Biochemist: What is the target?

Structural biologist: A fibronectin-binding protein from Paracoccaceae, possibly just one domain. The site is mostly strands, with some adjoining loops. Every structure and binding effect here is computed, not measured.

Biochemist: The target sequence is MDKFRRGMLVALAALPLVQGAQAQGVGLSGAYVAYGLNPDGSAYQGDVTIIHAGQSVAMTWRIGNDTYRGEGTLEGRVLSVNWGDGQPVIYVVMPNGALHGTWADGTALEKLVPD

Our binder is an antibody Fv, with heavy (HC) and light (LC) chains each numbered sequentially. It starts as VH: EVQLVQSGAEVKKPGASVKVSCKASGYTITYQDTYWVRQAPGQGLEWIGEIETIKGWTNFNEKFKSRATLTVDTSTSTAYLELSSLRSEDTAVYYCARFPFESYWGQGTLVTVSS VL: DIQMTQSPSSLSASVGDRVTITCKASQNVYSWLAWFQQKPGKAPKGLIYSASKLYSGVPSRFSGSGSGTDFTLTISSLQPEDFATYYCQQQRYVPYTFGQGTKVEIK

Co-folded model of the target and the binder:
């Protein structure tokens, strides 16, 4: 539960989205589609799976014919994943369950949309 | 306690197939990946391939890709390796392992291929 | 395929010795390097993942270091139960290749 996440919060009609993704208490595990921009601005798309237990996260990307793996931690709404390119990918967990992130030291972008 | 139990030793003739099972207890297989490793007598370790359970993605050592099939039955928490067109050099102990986060290994299954 | 070369292939040491095993990858694998211990007749046991992180239950006398192409497993004070063969494995690029192994024998 990060400082901005809430479990079973009693929601007023205008619930501030302090709650985590659709997965309050369920976590981030599942399949996602990745939409990204490389550092040079070229676009890519791929598939991602996430395994989430406690604060620990393991990710697998399949982009084209390539497979990448990452391991990281979720602290609050911020997911930091080491995937082996020297710099982590950093995501913010959005209220709708998507993950919005950056990699290559902030020069590249990636959005993960639940599949 | 987490335990991986593999099927028993097999003796096969060249050209046959073998199917080795790897059953997990103490956790749900749906959020882990299984990889398979073999070890010929007196030799080192050789990675065969892996299967992740969320999307069913597989990766293979190209050496085995045409002859190996990996499957997972989540209802029984059992992973399977099937290796076809066996040759004498396929004689080895076959191990399953599960990740991420922990390193769990099965006890190994000796497959002997002899004419 | 990425070739993983361990040094030495075997060594003899006494209980209490500091033991160092190196592993060299033929190309950059970043920090995606694991170490395994295997005793005769037994399955491998994970010691280290991500170059330097210990698996749960692994004694703190084991440590890993390195990145890129050069990696080291250190046993700070060798114990009788550490008599085994040790393998590195790169986990960055398919196929995830193992080193040839280092046999540690007690004098």
């Amino acid at each position: 539960m990060d400082k901005f996440r809430r479990g079973m919060l009693v929601a007023l009609a205008a619930l501030p989205l302090v709650q985590g993704a659709q997965a309050q208490g369920v976590g981030l595990s599942g399949a996602y589609v990745a939409y990204g921009l490389n550092p040079d601005g070229s676009a890519y798309q791929g598939d991602v799976t996430i395994i989430h237990a406690g604060q620990s996260v393991a990710m697998t990307w399949r982009i084209g014919n390539d497979t990448y793996r990452g391991e990281g931690t979720l602290e609050g709404r911020v997911l930091s994943v080491n995937w082996g390119d020297g710099q982590p990918v950093i995501y913010v967990v959005m209220p709708n369950g998507a993950l919005h992130g950056t990699w290559a030291d902030g020069t590249a972008l990636e959005k993960l949309v639940p599949d | 306690e987490v335990q991986l139990v593999q099927s028993g030793a097999e003796v096969k003739k060249p050209g046959a197939s073998v199917k080795v099972s790897c059953k997990a207890s103490g956790y749900t297989i749906t959020y882990q990946d299984t990889y398979w490793v073999r070890q010929a007598p007196g030799q080192g370790l050789e990675w065969i391939g892996e299967i992740e359970t969320i999307k069913g993605w597989t990766n293979f050592n190209e050496k085995f890709k045409s002859r190996a099939t990996l499957t997972v039955d989540t209802s029984t928490s059992t992973a399977y390796l099937e290796l076809s067109s066996l040759r004498s050099e396929d004689t080895a102990v076959y191990y399953c392992a599960r990740f991420p986060f922990e390193s769990y290994w099965g006890q190994g299954t000796l497959v002997t291929v002899s004419s | 395929d990425i070739q993983m070369t361990q040094s030495p292939s075997s060594l003899s040491a006494s209980v209490g010795d500091r033991v160092t095993i190196t592993c060299k990858a033929s190309q950059n694998v970043y920090s995606w390097l694991a170490w395994f211990q295997q005793k005769p007749g037994k399955a491998p046991k994970g010691l280290i993942y991500s170059a330097s992180k210990l698996y749960s239950g692994v004694p703190s006398r084991f440590s890993g270091s390195g990145s890129g192409t050069d990696f080291t497993l250190t046993i700070s004070s060798l114990q009788p139960e550490d008599f085994a063969t040790y393998y590195c494995q790169q986990q960055r690029y398919v196929p995830y290749t193992f080193g040839q192994g280092t046999k540690v024998e007690i004098k």

How does it sit?

Structural biologist: The HC loops cover target Thr49, Ile51 and Ala58, while the LC lies over Glu71 and Gly84. Both chains reach target Arg69. Binder residues carry HC or LC; the rest are the target's. Each variant is compared with the parent, the best design so far.

Biochemist: What do HC Thr58 to Ile and HC Phe99 to Asn do to the interaction?

Structural biologist: They are predicted to loosen it, and no reliable pose emerges. HC Thr58 hydrogen-bonds to Arg62 through its backbone, while HC Phe99 has no lasting target contact. Either swap might disturb loop shape.

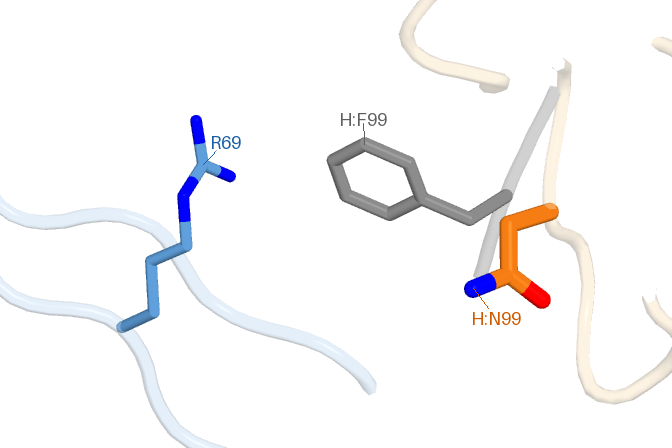
HC Phe99 to Asn near Arg69, overlaid on the parent's pose, with the old side chain gray, the new orange and target residues blue. The close-ups each come from a single predicted structure, whose polar contacts are dashed; a bond that most other predictions lack is treated as absent in the text.

Biochemist: Does LC Tyr49 to Phe reduce binding?

Structural biologist: No, predicted binding holds. The pose shifts, but either ring rests against Glu71, so the hydroxyl of this framework residue seems dispensable. The parent stays.

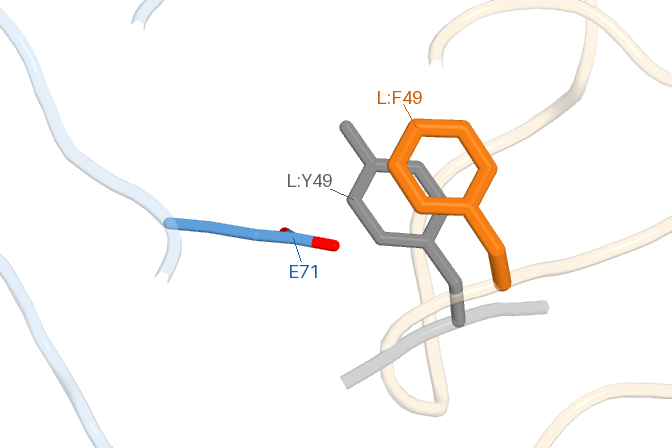
LC Tyr49 to Phe, with Glu71.

Biochemist: What happens to affinity with LC Trp32 to Phe?

Structural biologist: Predicted affinity rises, making this the parent. Trp lies across Arg69, Gly70, Glu71 and Gly84; Phe meets Glu71 and Trp83, while LC Tyr30 stops packing against Asp85. The smaller ring may settle more easily here.

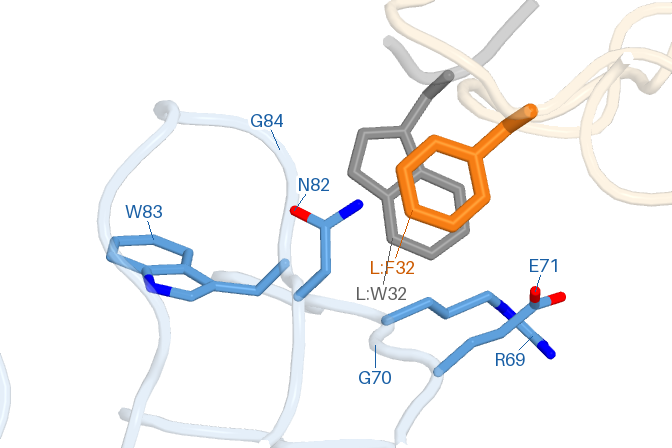
LC Trp32 to Phe, with Arg69, Glu71, Trp83 and Gly84.

Biochemist: True or false: HC Glu50 to Asp with HC Phe101 to Met would boost affinity.

Structural biologist: False; predicted affinity drops sharply, with no dependable pose. HC Glu50 forms a salt bridge with Arg69, and HC Phe101 covers Ile51, Ala53, Ser56, Val57 and Ala58. Asp has less reach and Met lacks a flat ring, so either could be responsible.

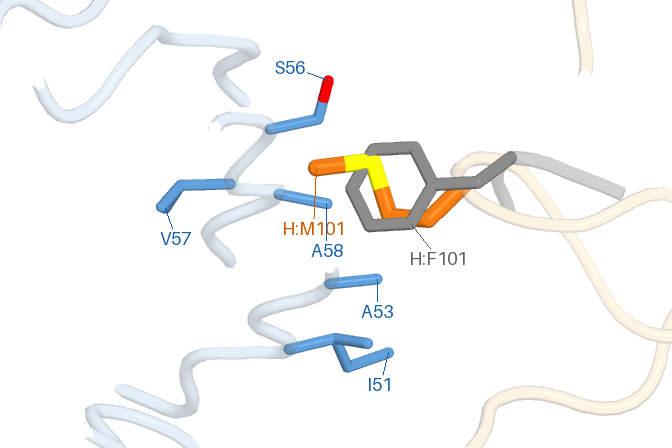
HC Phe101 to Met, with Ile51, Ala53 and Ala58.

Biochemist: What's LC Tyr30 to Arg likely to do?

Structural biologist: Likely diminish binding greatly, leaving the pose uncertain. Tyr rests on Gly84, and glycine exposes backbone that suits a ring. Flexible Arg probably can't replace that fit, even with acidic Asp85 nearby.

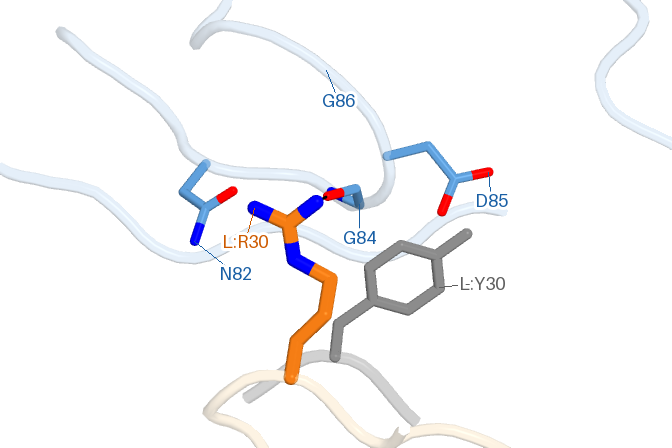
LC Tyr30 to Arg, with Gly84 and Asp85.

Biochemist: Say whether HC Tyr31 to Ser with HC Ile54 to Leu raises binding.

Structural biologist: It doesn't; it lowers predicted binding. HC Tyr31 leans on Ser29, whereas Ser only grazes Ile51. HC Ile54 covers Gly30, Ala31 and Thr49, but Leu keeps just Gly30. At Thr49, HC Glu52 gains contact and HC Lys55 loses it. Both swaps thin the packing, which may explain the loss.

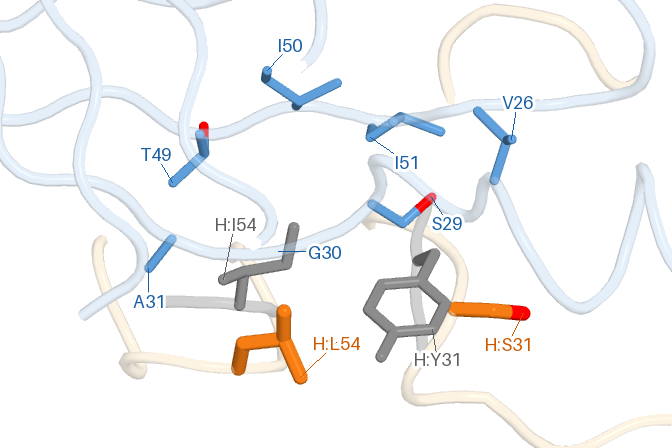
HC Tyr31 to Ser and HC Ile54 to Leu, with Ser29, Gly30, Ala31 and Thr49.

Biochemist: What do HC Phe101 to Lys and LC Tyr96 to Ile do to the interaction?

Structural biologist: They loosen it severely in the prediction, and no convincing pose remains. Lys brings charge to the largely nonpolar Ile51 patch, and Ile cannot make Tyr's hydrogen bond to Arg69. Their effects can't be separated.

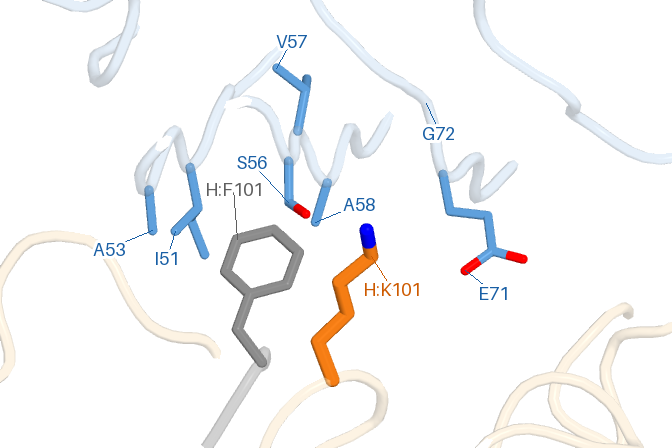
HC Phe101 to Lys, with Ile51, Val57 and Ala58.

Biochemist: Does HC Glu50 to Gln with LC Val94 to Asn reduce binding?

Structural biologist: No, predicted binding increases, and both swaps join the parent. Gln trades the Arg69 salt bridge for a glancing touch, and LC position 94 makes no consistent contact either way. LC Phe32 gains Gly84, while HC Asn59 loses its hydrogen bond to Arg62. The contacts don't explain the gain, but that salt bridge appears expendable.

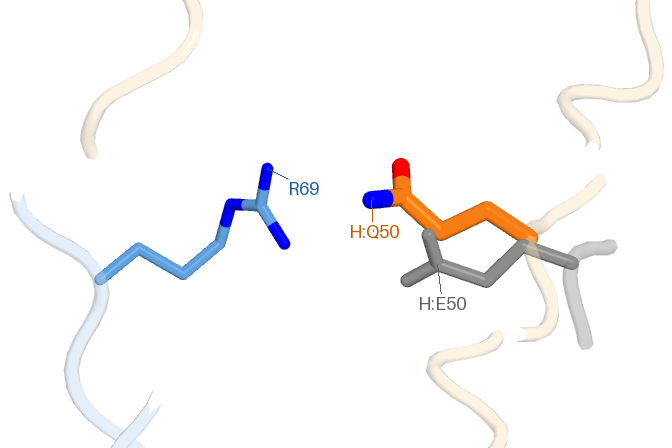
HC Glu50 to Gln, with Arg69.

Biochemist: What happens to affinity with HC Trp57 to Phe and LC Tyr30 to Phe?

Structural biologist: Predicted affinity holds steady, so the parent stays. HC Phe57 keeps Asp47 and Arg62 but gives up Val48, Thr49 and Thr60. LC Phe30 still sits on Gly84, without Tyr's hydrogen bond to its backbone. HC Asp33 loses its Arg69 salt bridge, and LC Phe32 leaves Gly84. Perhaps keeping both rings is enough.

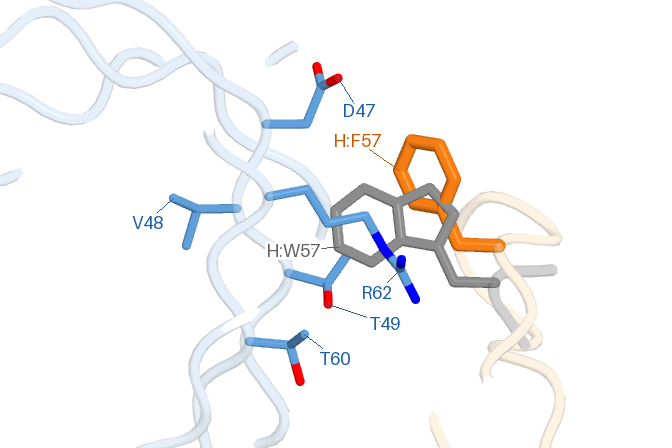
HC Trp57 to Phe, with Asp47, Thr49, Thr60 and Arg62.

Biochemist: True or false: HC Asp33 to Ile would boost affinity.

Structural biologist: True, predicted affinity goes up, and we carry it forward. The salt bridge with Arg69 gives way to packing against Ile51. LC Phe32 now meets Arg69 and Gly70, and LC Tyr30 regains Asp85. Burying a nonpolar side chain here probably costs less than stripping water from an acid.

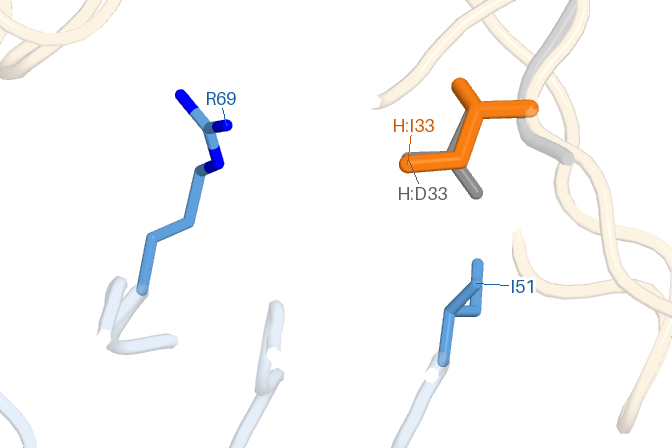
HC Asp33 to Ile, with Ile51 and Arg69.

Biochemist: What's LC Ser50 to Tyr likely to do?

Structural biologist: Likely enhance binding, so it enters the parent. Ser hydrogen-bonds to Glu71, whereas Tyr lies against Glu71 and Asn82. LC Ser31 loses its hydrogen bond to Asn82, but the broader coverage seems to outweigh both lost bonds.

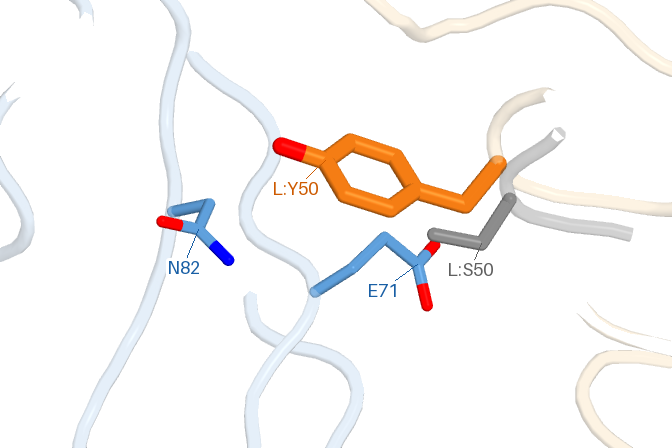
LC Ser50 to Tyr, with Glu71 and Asn82.

Biochemist: Say whether LC Phe32 to Met raises binding.

Structural biologist: It doesn't; predicted binding is far lower. In this parent Phe covers Arg69, Gly70 and Trp83, while Met merely brushes Arg69. LC Gln91 loses its backbone hydrogen bond to Arg69, though LC Lys53 gains Glu71. The spot seems to need a ring, with Phe fitting better than Trp.

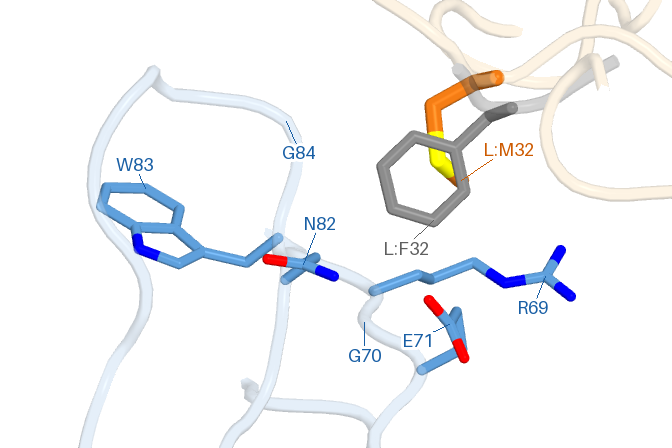
LC Phe32 to Met, with Arg69, Gly70 and Trp83.

Biochemist: What do HC Pro100 to Ala and HC Phe101 to Val do to the interaction?

Structural biologist: They are expected to loosen it drastically, and the pose is unresolved. HC Pro100 presses on Ile51 and Ala58, and HC Phe101 spans that patch, now including His52. Both replacements are smaller, and losing proline may also slacken the loop.

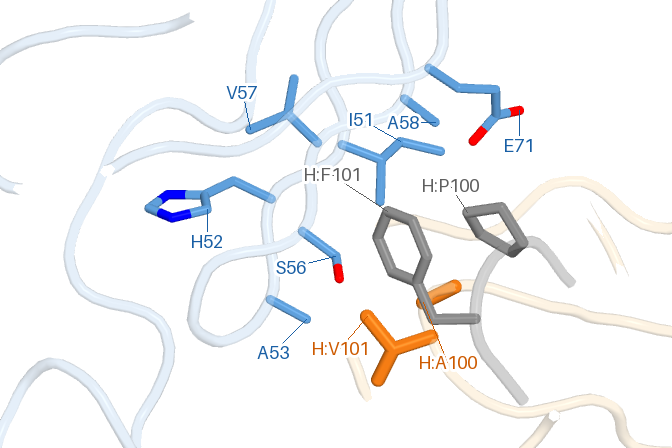
HC Pro100 to Ala and HC Phe101 to Val, overlaid on the parent's pose, with Ile51, His52 and Ala58.

Biochemist: Does LC Lys53 to Ser reduce binding?

Structural biologist: Yes, predicted binding falls steeply. Lys only skims Gly72 and Thr73, Ser makes no stable contact, and LC Tyr30 loses Asp85. Such small changes don't account for the drop, though lost attraction to nearby Glu71 might contribute.

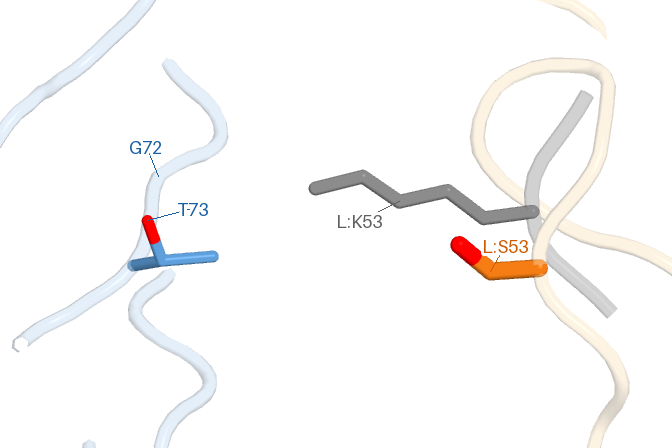
LC Lys53 to Ser, with Gly72 and Thr73.

Biochemist: What happens to affinity with HC Ile33 to Phe and HC Trp57 to Glu?

Structural biologist: Predicted affinity plunges, with no trustworthy pose. Phe may crowd Ile51 where Ile fits. Glu removes the ring spanning Asp47, Val48, Thr49, Thr60 and Arg62, and puts an acid near Asp47. Either could do the damage.

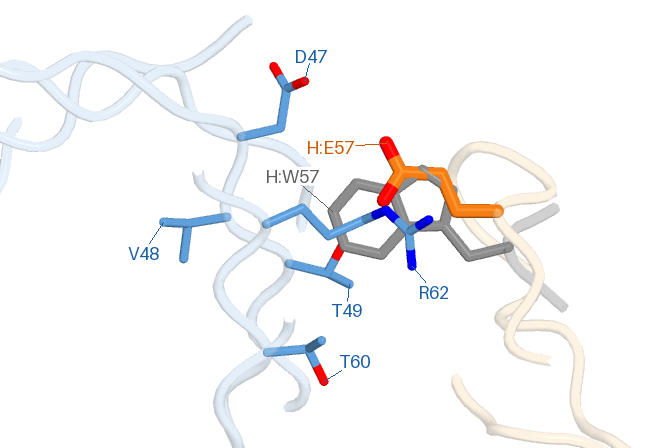
HC Trp57 to Glu, with Asp47, Thr49, Thr60 and Arg62.

Biochemist: True or false: LC Tyr30 to His with LC Tyr96 to Gln would boost affinity.

Structural biologist: False; predicted affinity goes down. His keeps Gly84 but loses Asp85, and LC position 96 hardly reaches Arg69 as Tyr or Gln. The pose shifts, and HC Asn59 recovers its hydrogen bond to Arg62. The smaller, more polar ring may cover the loop less well, but neither swap is isolated.

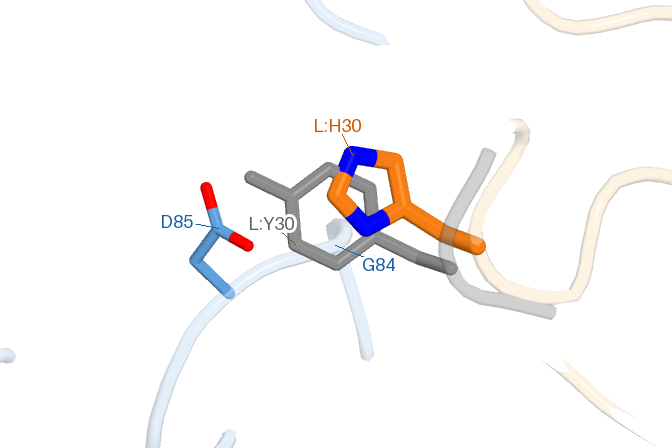
LC Tyr30 to His, with Gly84 and Asp85.

Biochemist: Which design comes out best?

Structural biologist: The one with HC Ile33 and Gln50, and LC Phe32, Tyr50 and Asn94. Its predicted binding is far better than the starting design's, with a confidently modelled interface. It reads VH: EVQLVQSGAEVKKPGASVKVSCKASGYTITYQITYWVRQAPGQGLEWIGQIETIKGWTNFNEKFKSRATLTVDTSTSTAYLELSSLRSEDTAVYYCARFPFESYWGQGTLVTVSS VL: DIQMTQSPSSLSASVGDRVTITCKASQNVYSFLAWFQQKPGKAPKGLIYYASKLYSGVPSRFSGSGSGTDFTLTISSLQPEDFATYYCQQQRYNPYTFGQGTKVEIK

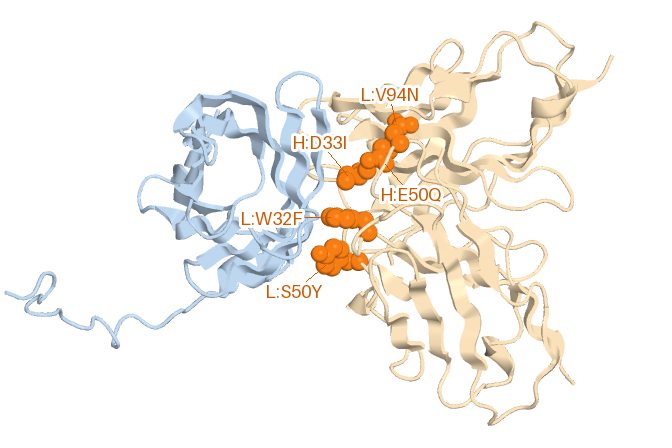
The final complex, target pale blue and binder pale orange, with side chains that differ from the start as orange spheres.

Biochemist: So what does this target want?

Structural biologist: The predictions favor close packing, even at the expense of salt bridges to Arg69. Nonpolar HC Ile33, Pro100 and Phe101 gather around Ile51, with HC Tyr31 alongside. HC Ile54 and Lys55 cover Ala31 and Thr49, the lysine also pairing with Asp115. HC position 57 appears to want an aromatic between Asp47 and Arg62.

On the LC, they favor Phe32 over Arg69 and Trp83, Tyr50 against Glu71 and Asn82, and Tyr or Phe at position 30 over Gly84. Backbone hydrogen bonds run from HC Thr58 to Arg62 and LC Gln91 to Arg69.

They argue against trading rings for flexible or charged side chains, as with LC Met32 or Arg30, and against shortening LC Lys53 to Ser. Every variant replacing HC Phe101 also fares much worse, though each carries a second swap.